Engineer: The surface our binder covers is mostly one face of a helix, with hydrophobic side chains flanked by charged ones, plus a neighbouring strand and loops. It belongs to a polymerase nucleotidyl transferase domain-containing protein from Thermococcaceae.

The target sequence is: MEHREIAEAFARDVRKLLGDNLVEIILFGSVARGEQSEESDVDILVVVRNNPWKAQKKLADLVVDYLLEYGIYVSPKAISLEEFEFMKRINSAFYINISREGIPVG

The starting minibinder, 75 residues long, is: SHLTKEERDAIDQKRLEEAKVDLDKLVRKIKKKGNPTDKMIGQIVSFLASTFPKFMGEEKTTEALIYFLTKVYSQ

Here is the predicted structure of the unmutated complex.
Amino acid sequence: MEHREIAEAFARDVRKLLGDNLVEIILFGSVARGEQSEESDVDILVVVRNNPWKAQKKLADLVVDYLLEYGIYVSPKAISLEEFEFMKRINSAFYINISREGIPVG
Amino acid sequence: SHLTKEERDAIDQKRLEEAKVDLDKLVRKIKKKGNPTDKMIGQIVSFLASTFPKFMGEEKTTEALIYFLTKVYSQ
Repeated sequence: MEHREIAEAFARDVRKLLGDNLVEIILFGSVARGEQSEESDVDILVVVRNNPWKAQKKLADLVVDYLLEYGIYVSPKAISLEEFEFMKRINSAFYINISREGIPVG
Repeated sequence: SHLTKEERDAIDQKRLEEAKVDLDKLVRKIKKKGNPTDKMIGQIVSFLASTFPKFMGEEKTTEALIYFLTKVYSQ
């Protein structure tokens, strides 16, 4: 499977795993820009309502599943909606990049 | 929080023990797949190293990673 297809499949699995805690899943980085190589990671931002570190810990099983099945490292980063809204309010460089190149997935 | 070192260490040790249960499951999954490459194991270690310090601090994270690697590379 191609990196973009992996990102969509992974995002669908994240939605099932996190349920109502999930706000949004955003693909970014080289795959979102269409600049990936075969060895590129799949960078995904996972915005949750509560307890982003607990969400991050839950993602370990999916990360390993995709790595073992497809040989592609999906690199998720869970943040809270509060953190994401703060980045938006201050117009952080990170938020600008996500706004410019990010692709909602899942 | 203004926990003492002893109290913090006890909490971190409990979280390490809980993490070992999850790590055993990951090890079983990895070994069931057969022969993962060292690169794949390194990527998994990288993910755990970015995640575990929040739960158990740096010292217990190091112990968890050693535990994981020892189990993965054992027969």

Analyst: Every structure and effect on binding here comes from computation, not experiment. The binder's first helix presents Leu26, Lys29 and Lys33 to the target, and its second presents Met40, Gln43, Ile44, Phe47, Thr51, Lys54 and Phe55. Each trial modifies the best design so far, the incumbent, and is compared with it.

Engineer: Does the Lys39→Met variant hold on to the target more tightly?

Analyst: Seemingly not; its predicted grip loosens. Binder Lys39, on the second helix, only grazes Glu39 in a target loop, and methionine finds no lasting contact. Opposite charges attract even without close packing, so losing that attraction may be the cost.

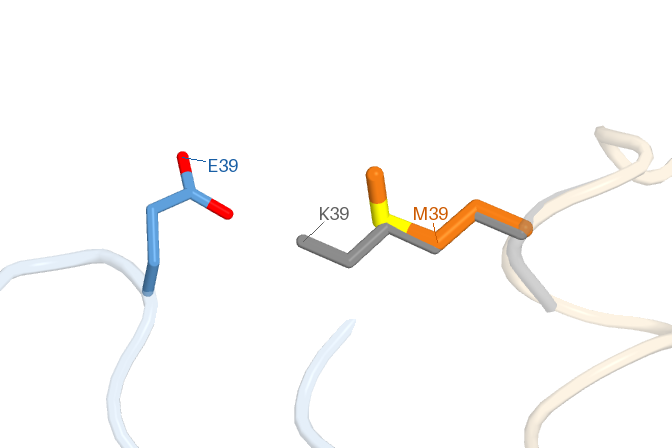
Lys39→Met beside target Glu39, with the old side chain gray, the new one orange and the target's residues blue. Throughout, dashed lines are the polar contacts of just the one model drawn; the description keeps to bonds found in a majority of the models.

Engineer: Would Phe47→His make this binder worse or better at binding?

Analyst: Far worse, by prediction. Phe47, on the second helix, nestles among target Gln56, Leu59, Ala60, Val63, Tyr73 and Pro76. Histidine hydrogen-bonds to Tyr73 but loses Gln56, Leu59 and Pro76. A smaller, more polar ring probably fills this largely hydrophobic pocket poorly.

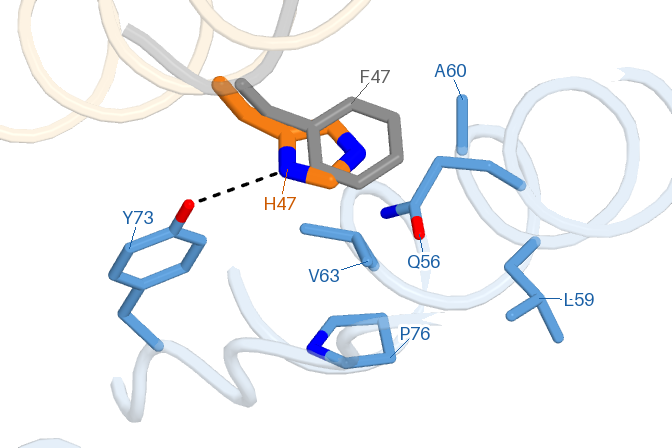
Phe47→His among target Gln56, Leu59, Ala60, Val63, Tyr73 and Pro76.

Engineer: Is Phe47→Glu expected to keep, gain or lose binding?

Analyst: It is expected to lose a great deal. Glutamate also hydrogen-bonds to target Tyr73, but packs against only that residue and Val63. One hydrogen bond is unlikely to repay both the lost packing and the partial burial of a charge.

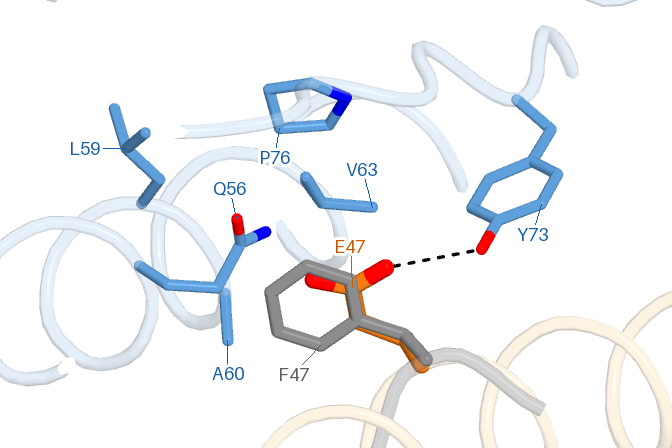
Phe47→Glu with target Ala60, Val63, Tyr73 and Pro76.

Engineer: Can Phe47→Met be regarded as beneficial for engaging the target?

Analyst: No, it is predicted to be highly detrimental. Methionine keeps target Ala60, Val63 and Tyr73 but misses Gln56, Leu59 and Pro76. Hydrophobicity alone appears insufficient without the breadth of a ring.

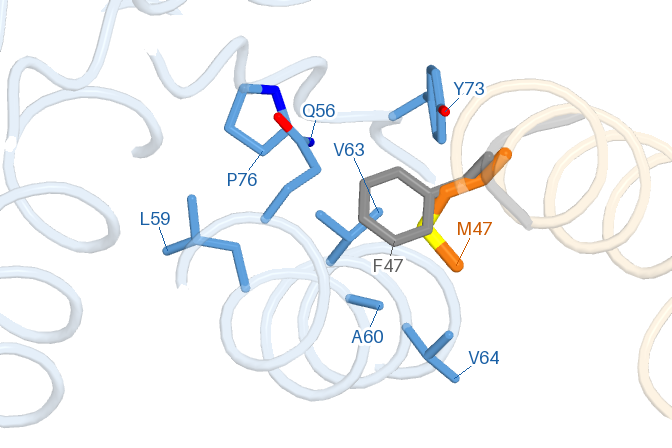
Phe47→Met with target Leu59, Ala60, Val63 and Tyr73.

Engineer: How would you characterise the impact of Met40→Gln + Phe47→Tyr on the bound state?

Analyst: Its computed stability is about the same, so the incumbent stays. Tyrosine keeps all of phenylalanine's packing partners and hydrogen-bonds to target Gln56, including its backbone. On the same binder helix, Gln40 rests against target Leu67 as methionine does, and adds a hydrogen bond to its backbone. A large aromatic ring seems tolerated, though the two effects could offset each other.

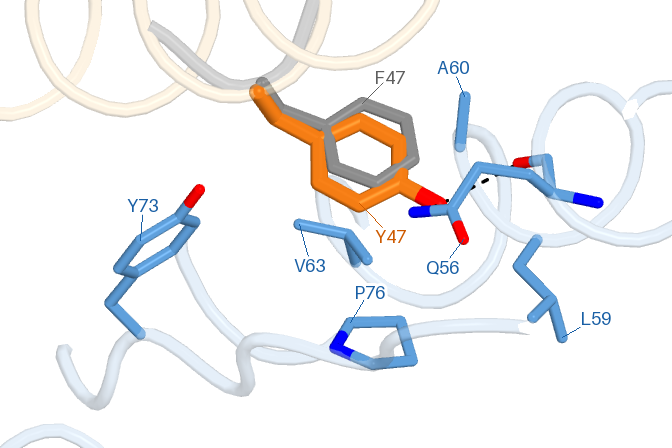
Phe47→Tyr with target Gln56, Leu59, Tyr73 and Pro76.

Engineer: Does Asp22→Ser + Phe47→Val reduce the binder's hold?

Analyst: Yes, the predicted hold is greatly reduced. Valine reaches only target Ala60 and Tyr73, while Ser22, on the first helix, gives up aspartate's faint contact with target Lys57. An underfilled pocket fits the earlier trials, but neither substitution is isolated here.

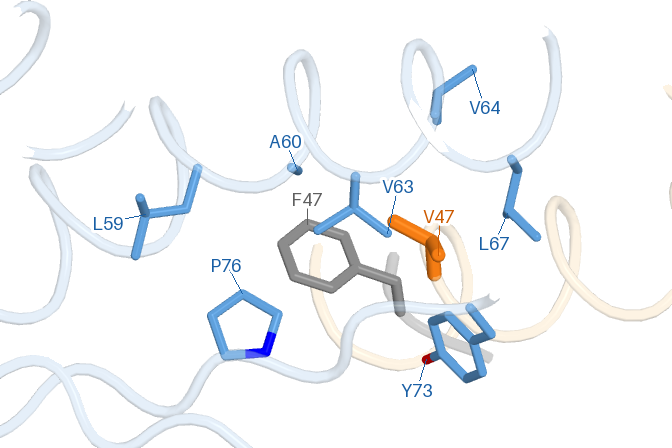
Phe47→Val with target Ala60, Val63, Leu67 and Tyr73.

Engineer: Does the Met40→Val + Phe47→Leu variant grip more tightly?

Analyst: Seemingly not; its modelled grip loosens sharply. Val40 still meets target Leu67, but Leu47 retains only Ala60 and Val63 of the pocket. Binder Lys29 also loses its salt bridge to target Asp61. The missing ring is a plausible cause, although the shorter residue at 40 may contribute.

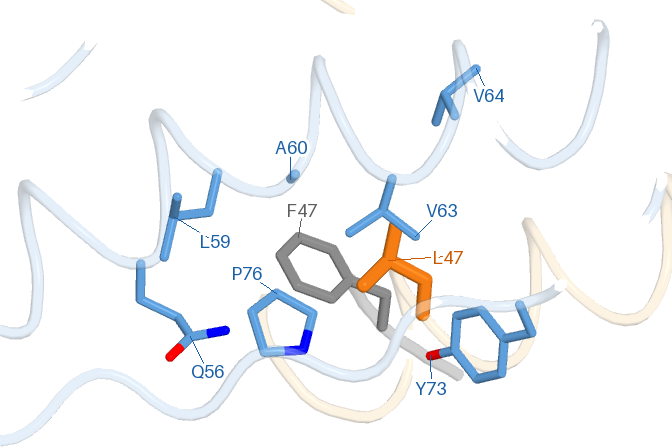
Phe47→Leu with target Ala60, Val63, Tyr73 and Pro76.

Engineer: Would Ile30→Leu + Phe55→Met make binding worse or better?

Analyst: Worse, in the prediction. Position 30, on the first helix, only skims the target with either residue. Phe55, at the end of the second, lies against target Trp53, Lys54 and Lys57, and methionine loses that Lys54 contact. An aromatic ring may suit the tryptophan and the lysines' hydrocarbon stems better, but the pair shares the result.

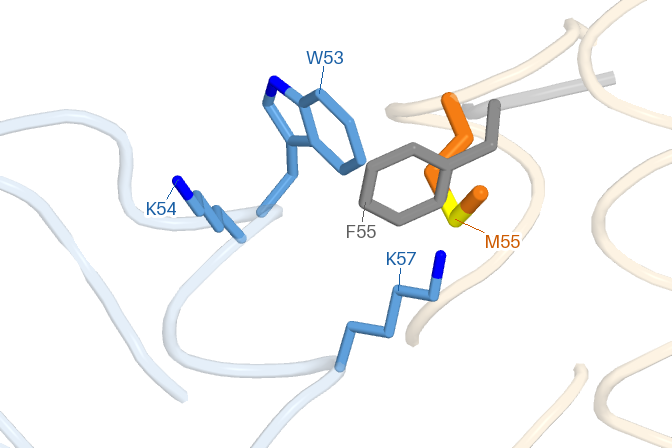
Phe55→Met with target Trp53, Lys54 and Lys57.

Engineer: Should we expect Arg15→Asn + Lys33→Ala to keep, gain or lose binding?

Analyst: It is predicted to gain binding, and both substitutions pass into the new incumbent. Both are on the first helix, where position 15 has no stable target contact before or after. Ala33 keeps lysine's packing against target Leu68, but gives up a hydrogen bond to that residue's backbone and a salt bridge to target Glu69. These contacts do not explain the gain, and neither substitution can take sole credit.

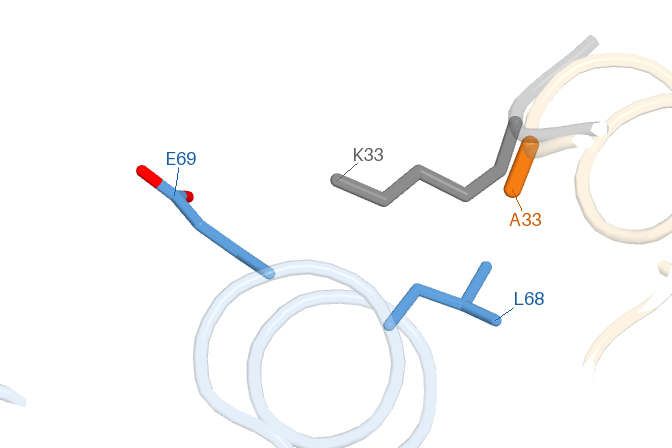
Lys33→Ala with target Leu68 and Glu69.

Engineer: Is Leu26→Val + Ala33→Ile beneficial for engagement?

Analyst: No, it is computed to be strongly detrimental. Binder position 26 still meets target Val64, and 33 still meets target Leu68, though Phe47 loses target Leu59. Both new residues branch at the beta carbon, which helices tend to disfavor, so the first helix may sit less well. The contacts alone say little.

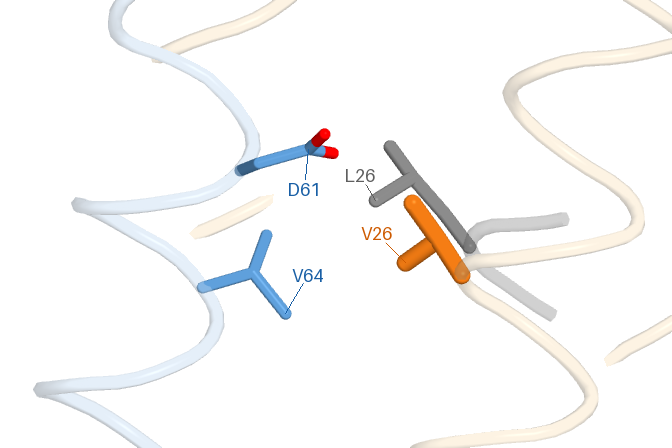
Leu26→Val with target Asp61 and Val64.

Engineer: What does Glu18→Asp + Lys39→Leu do to the bound state?

Analyst: The modelled bound state is greatly destabilised. Binder Glu18, on the first helix, brushes target Lys57, and binder Lys39 brushes target Glu39; neither replacement maintains a contact. Weakening two peripheral charge pairings may matter, though such light contacts hardly account for so large a loss.

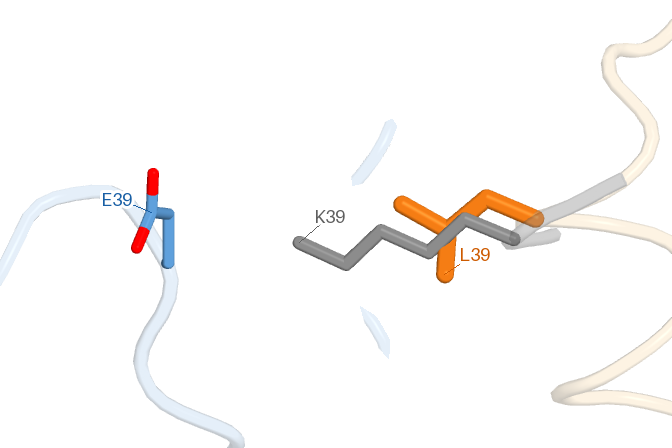
Lys39→Leu beside target Glu39.

Engineer: On the incumbent carrying Asn15 and Ala33, does Phe47→Met reduce the hold?

Analyst: Yes, the predicted hold is reduced. Methionine now packs against just target Ala60 and Val63, and binder Thr51 slips off target Gln56. The penalty is milder than in the starting design, but a flexible chain again seems a poor stand-in for the ring.

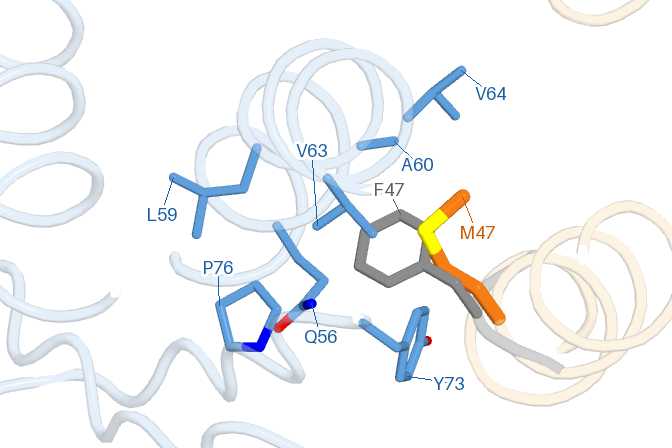
Phe47→Met with target Gln56, Ala60, Val63 and Tyr73.

Engineer: Does Phe47→His tighten this incumbent's grip?

Analyst: Seemingly not; the computed grip is much looser. Histidine touches target Ala60, Val63, Tyr73 and Pro76, but not Gln56 or Leu59. Its showing in both backgrounds suggests that the ring's size and hydrophobicity matter as well as its flatness.

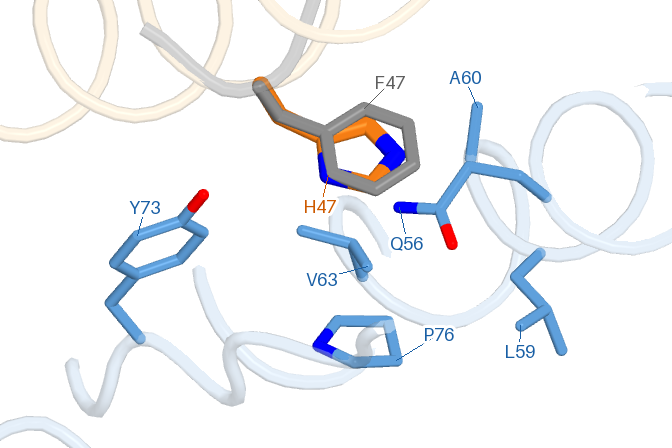
Phe47→His with target Gln56, Leu59, Tyr73 and Pro76.

Engineer: Would Ala33→Leu make for a worse binder or a better one?

Analyst: Worse, as modelled. Leucine meets target Leu68 just as alanine does, and a salt bridge appears between binder Asp22 and target Lys57, so the contacts offer no clear cause. A preference for a small residue at 33 would fit this and the paired trials at that position.

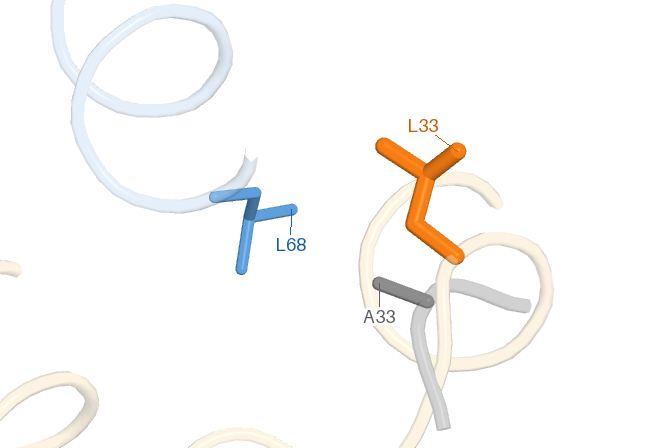
Ala33→Leu beside target Leu68.

Engineer: Is Lys39→Glu + Phe55→Ser likely to keep, gain or lose binding?

Analyst: It is expected to lose binding. Serine abandons the packing that the incumbent's Phe55 makes with target Trp53 and Lys57. The binder's new Glu39 has no settled contact and could be repelled by the target's own Glu39. Either change might be responsible.

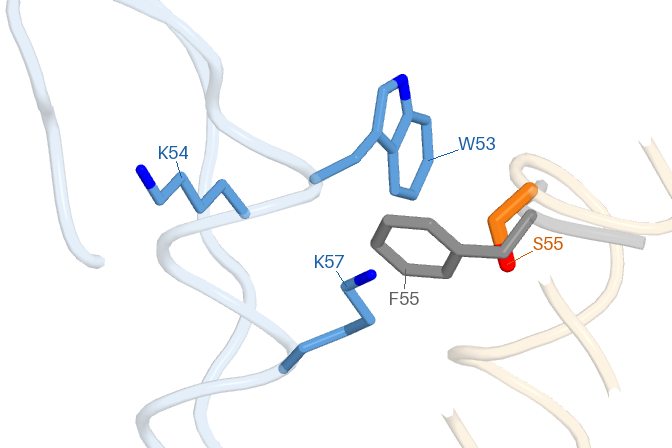
Phe55→Ser with target Trp53, Lys54 and Lys57.

Engineer: Can Ile44→Lys be counted as beneficial?

Analyst: No, it is predicted to be severely detrimental. Ile44, on the second helix, sits against target Val64 and Leu67. The variant cannot be placed reliably on the target, so lysine's contacts are unknown. Presumably a charge is unwelcome on this hydrophobic patch.

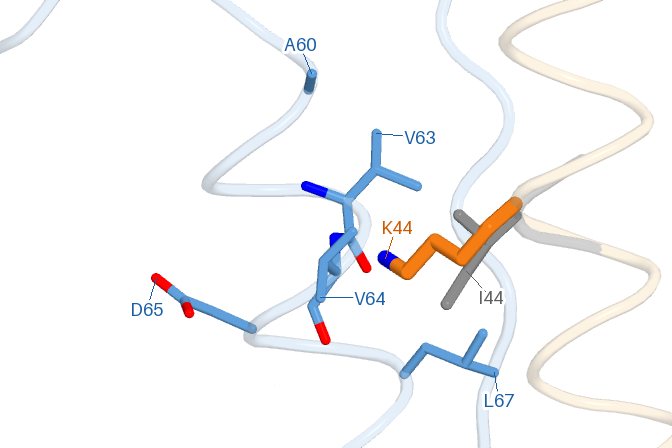
Ile44→Lys, laid onto the incumbent's pose, with target Val63, Val64 and Leu67.

Engineer: How does Lys29→Asn affect the bound state?

Analyst: It is heavily destabilised in the model. From the first helix, Lys29 forms salt bridges with target Asp61 and Asp65 and lies along Asp65 and Leu68. Asparagine, short and neutral, merely grazes Leu68, which points to the lost charge pairing.

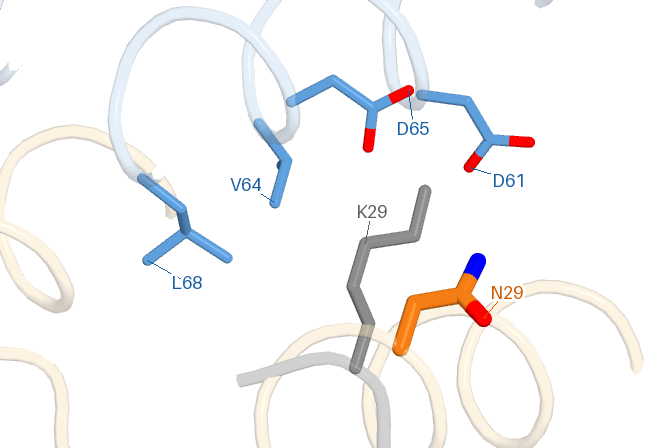
Lys29→Asn with target Asp61, Val64, Asp65 and Leu68.

Engineer: Does Lys29→Thr weaken the hold?

Analyst: Yes, the predicted hold is much weaker. Threonine makes only glancing contact with target Asp65 and Leu68, and both salt bridges vanish. A new one between binder Asp22 and target Lys57 does not compensate. Position 29 appears to need reach and positive charge.

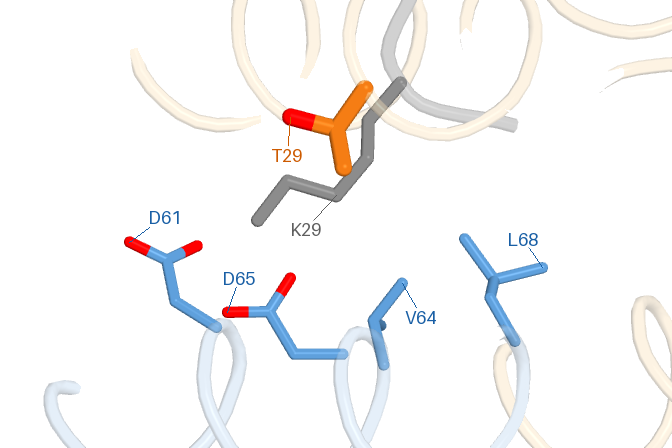
Lys29→Thr with target Asp61, Val64, Asp65 and Leu68.

Engineer: Does the Pro36→Ala variant hold on more tightly?

Analyst: Seemingly yes; its predicted grip tightens, and it becomes the incumbent. Position 36, in the loop between the two helices, only brushes target Leu68 with either residue. The changes lie elsewhere: binder Asn15 and Glu18 gain hydrogen bonds to target Trp53, and Asn15 also packs against it. Meanwhile binder Lys54 leaves Trp53, and Phe47 loses target Gln56 and Leu59. Removing proline's backbone constraint may let the helices settle differently.

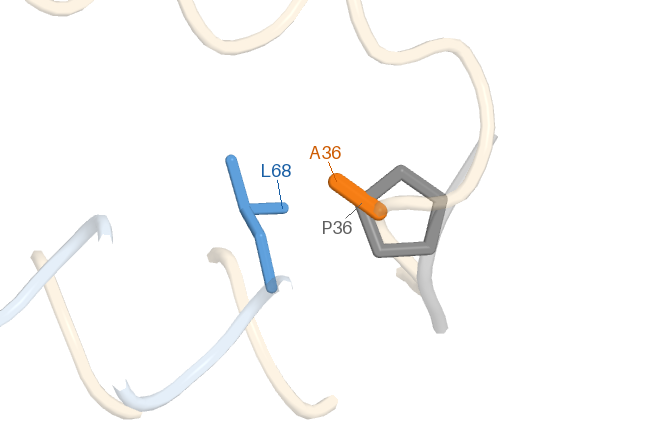
Pro36→Ala beside target Leu68.

Engineer: Which design ranks best overall?

Analyst: The one carrying Arg15→Asn + Lys33→Ala + Pro36→Ala. It is predicted to bind far better than the start, and its interface is modelled with confidence.

Its sequence is: SHLTKEERDAIDQKNLEEAKVDLDKLVRKIKKAGNATDKMIGQIVSFLASTFPKFMGEEKTTEALIYFLTKVYSQ

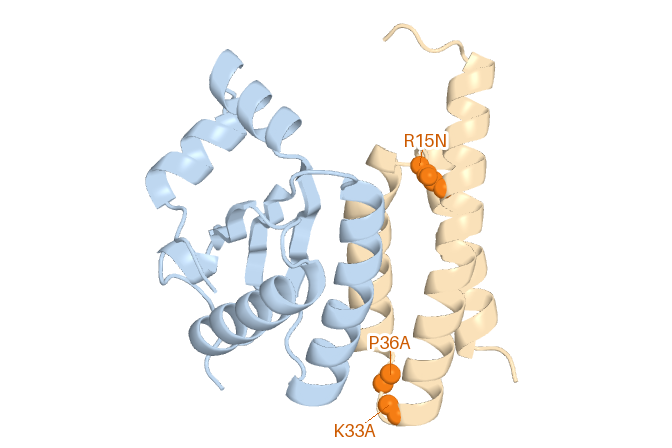
The whole final complex, with the target pale blue, the binder pale orange and the side chains that differ from the start as orange spheres.

Engineer: What does this target want from a binder?

Analyst: The predictions favor a hydrophobic centre with matching charges around it. Binder position 47 wants a large aromatic ring against target Ala60, Val63, Tyr73 and Pro76: phenylalanine, or perhaps tyrosine, which holds level when paired with Gln40. Position 44 wants a hydrophobic residue such as isoleucine against target Val64 and Leu67. Position 29 wants a long, positive side chain that reaches target Asp61 and Asp65.

Around that centre, they favor lysine at 39, which forms a salt bridge with target Glu39 in the best design, a small residue at 33, and alanine over proline at 36. Leucine at 26 against target Val64 and phenylalanine at 55 against target Trp53 also look worth keeping, although that evidence comes only from paired substitutions.

The predictions argue against smaller or non-aromatic residues at 47, a charge on the hydrophobic centre, and short neutral residues at 29. An extra hydrogen bond or salt bridge does not by itself mean better predicted binding, especially when central packing is lost along the way.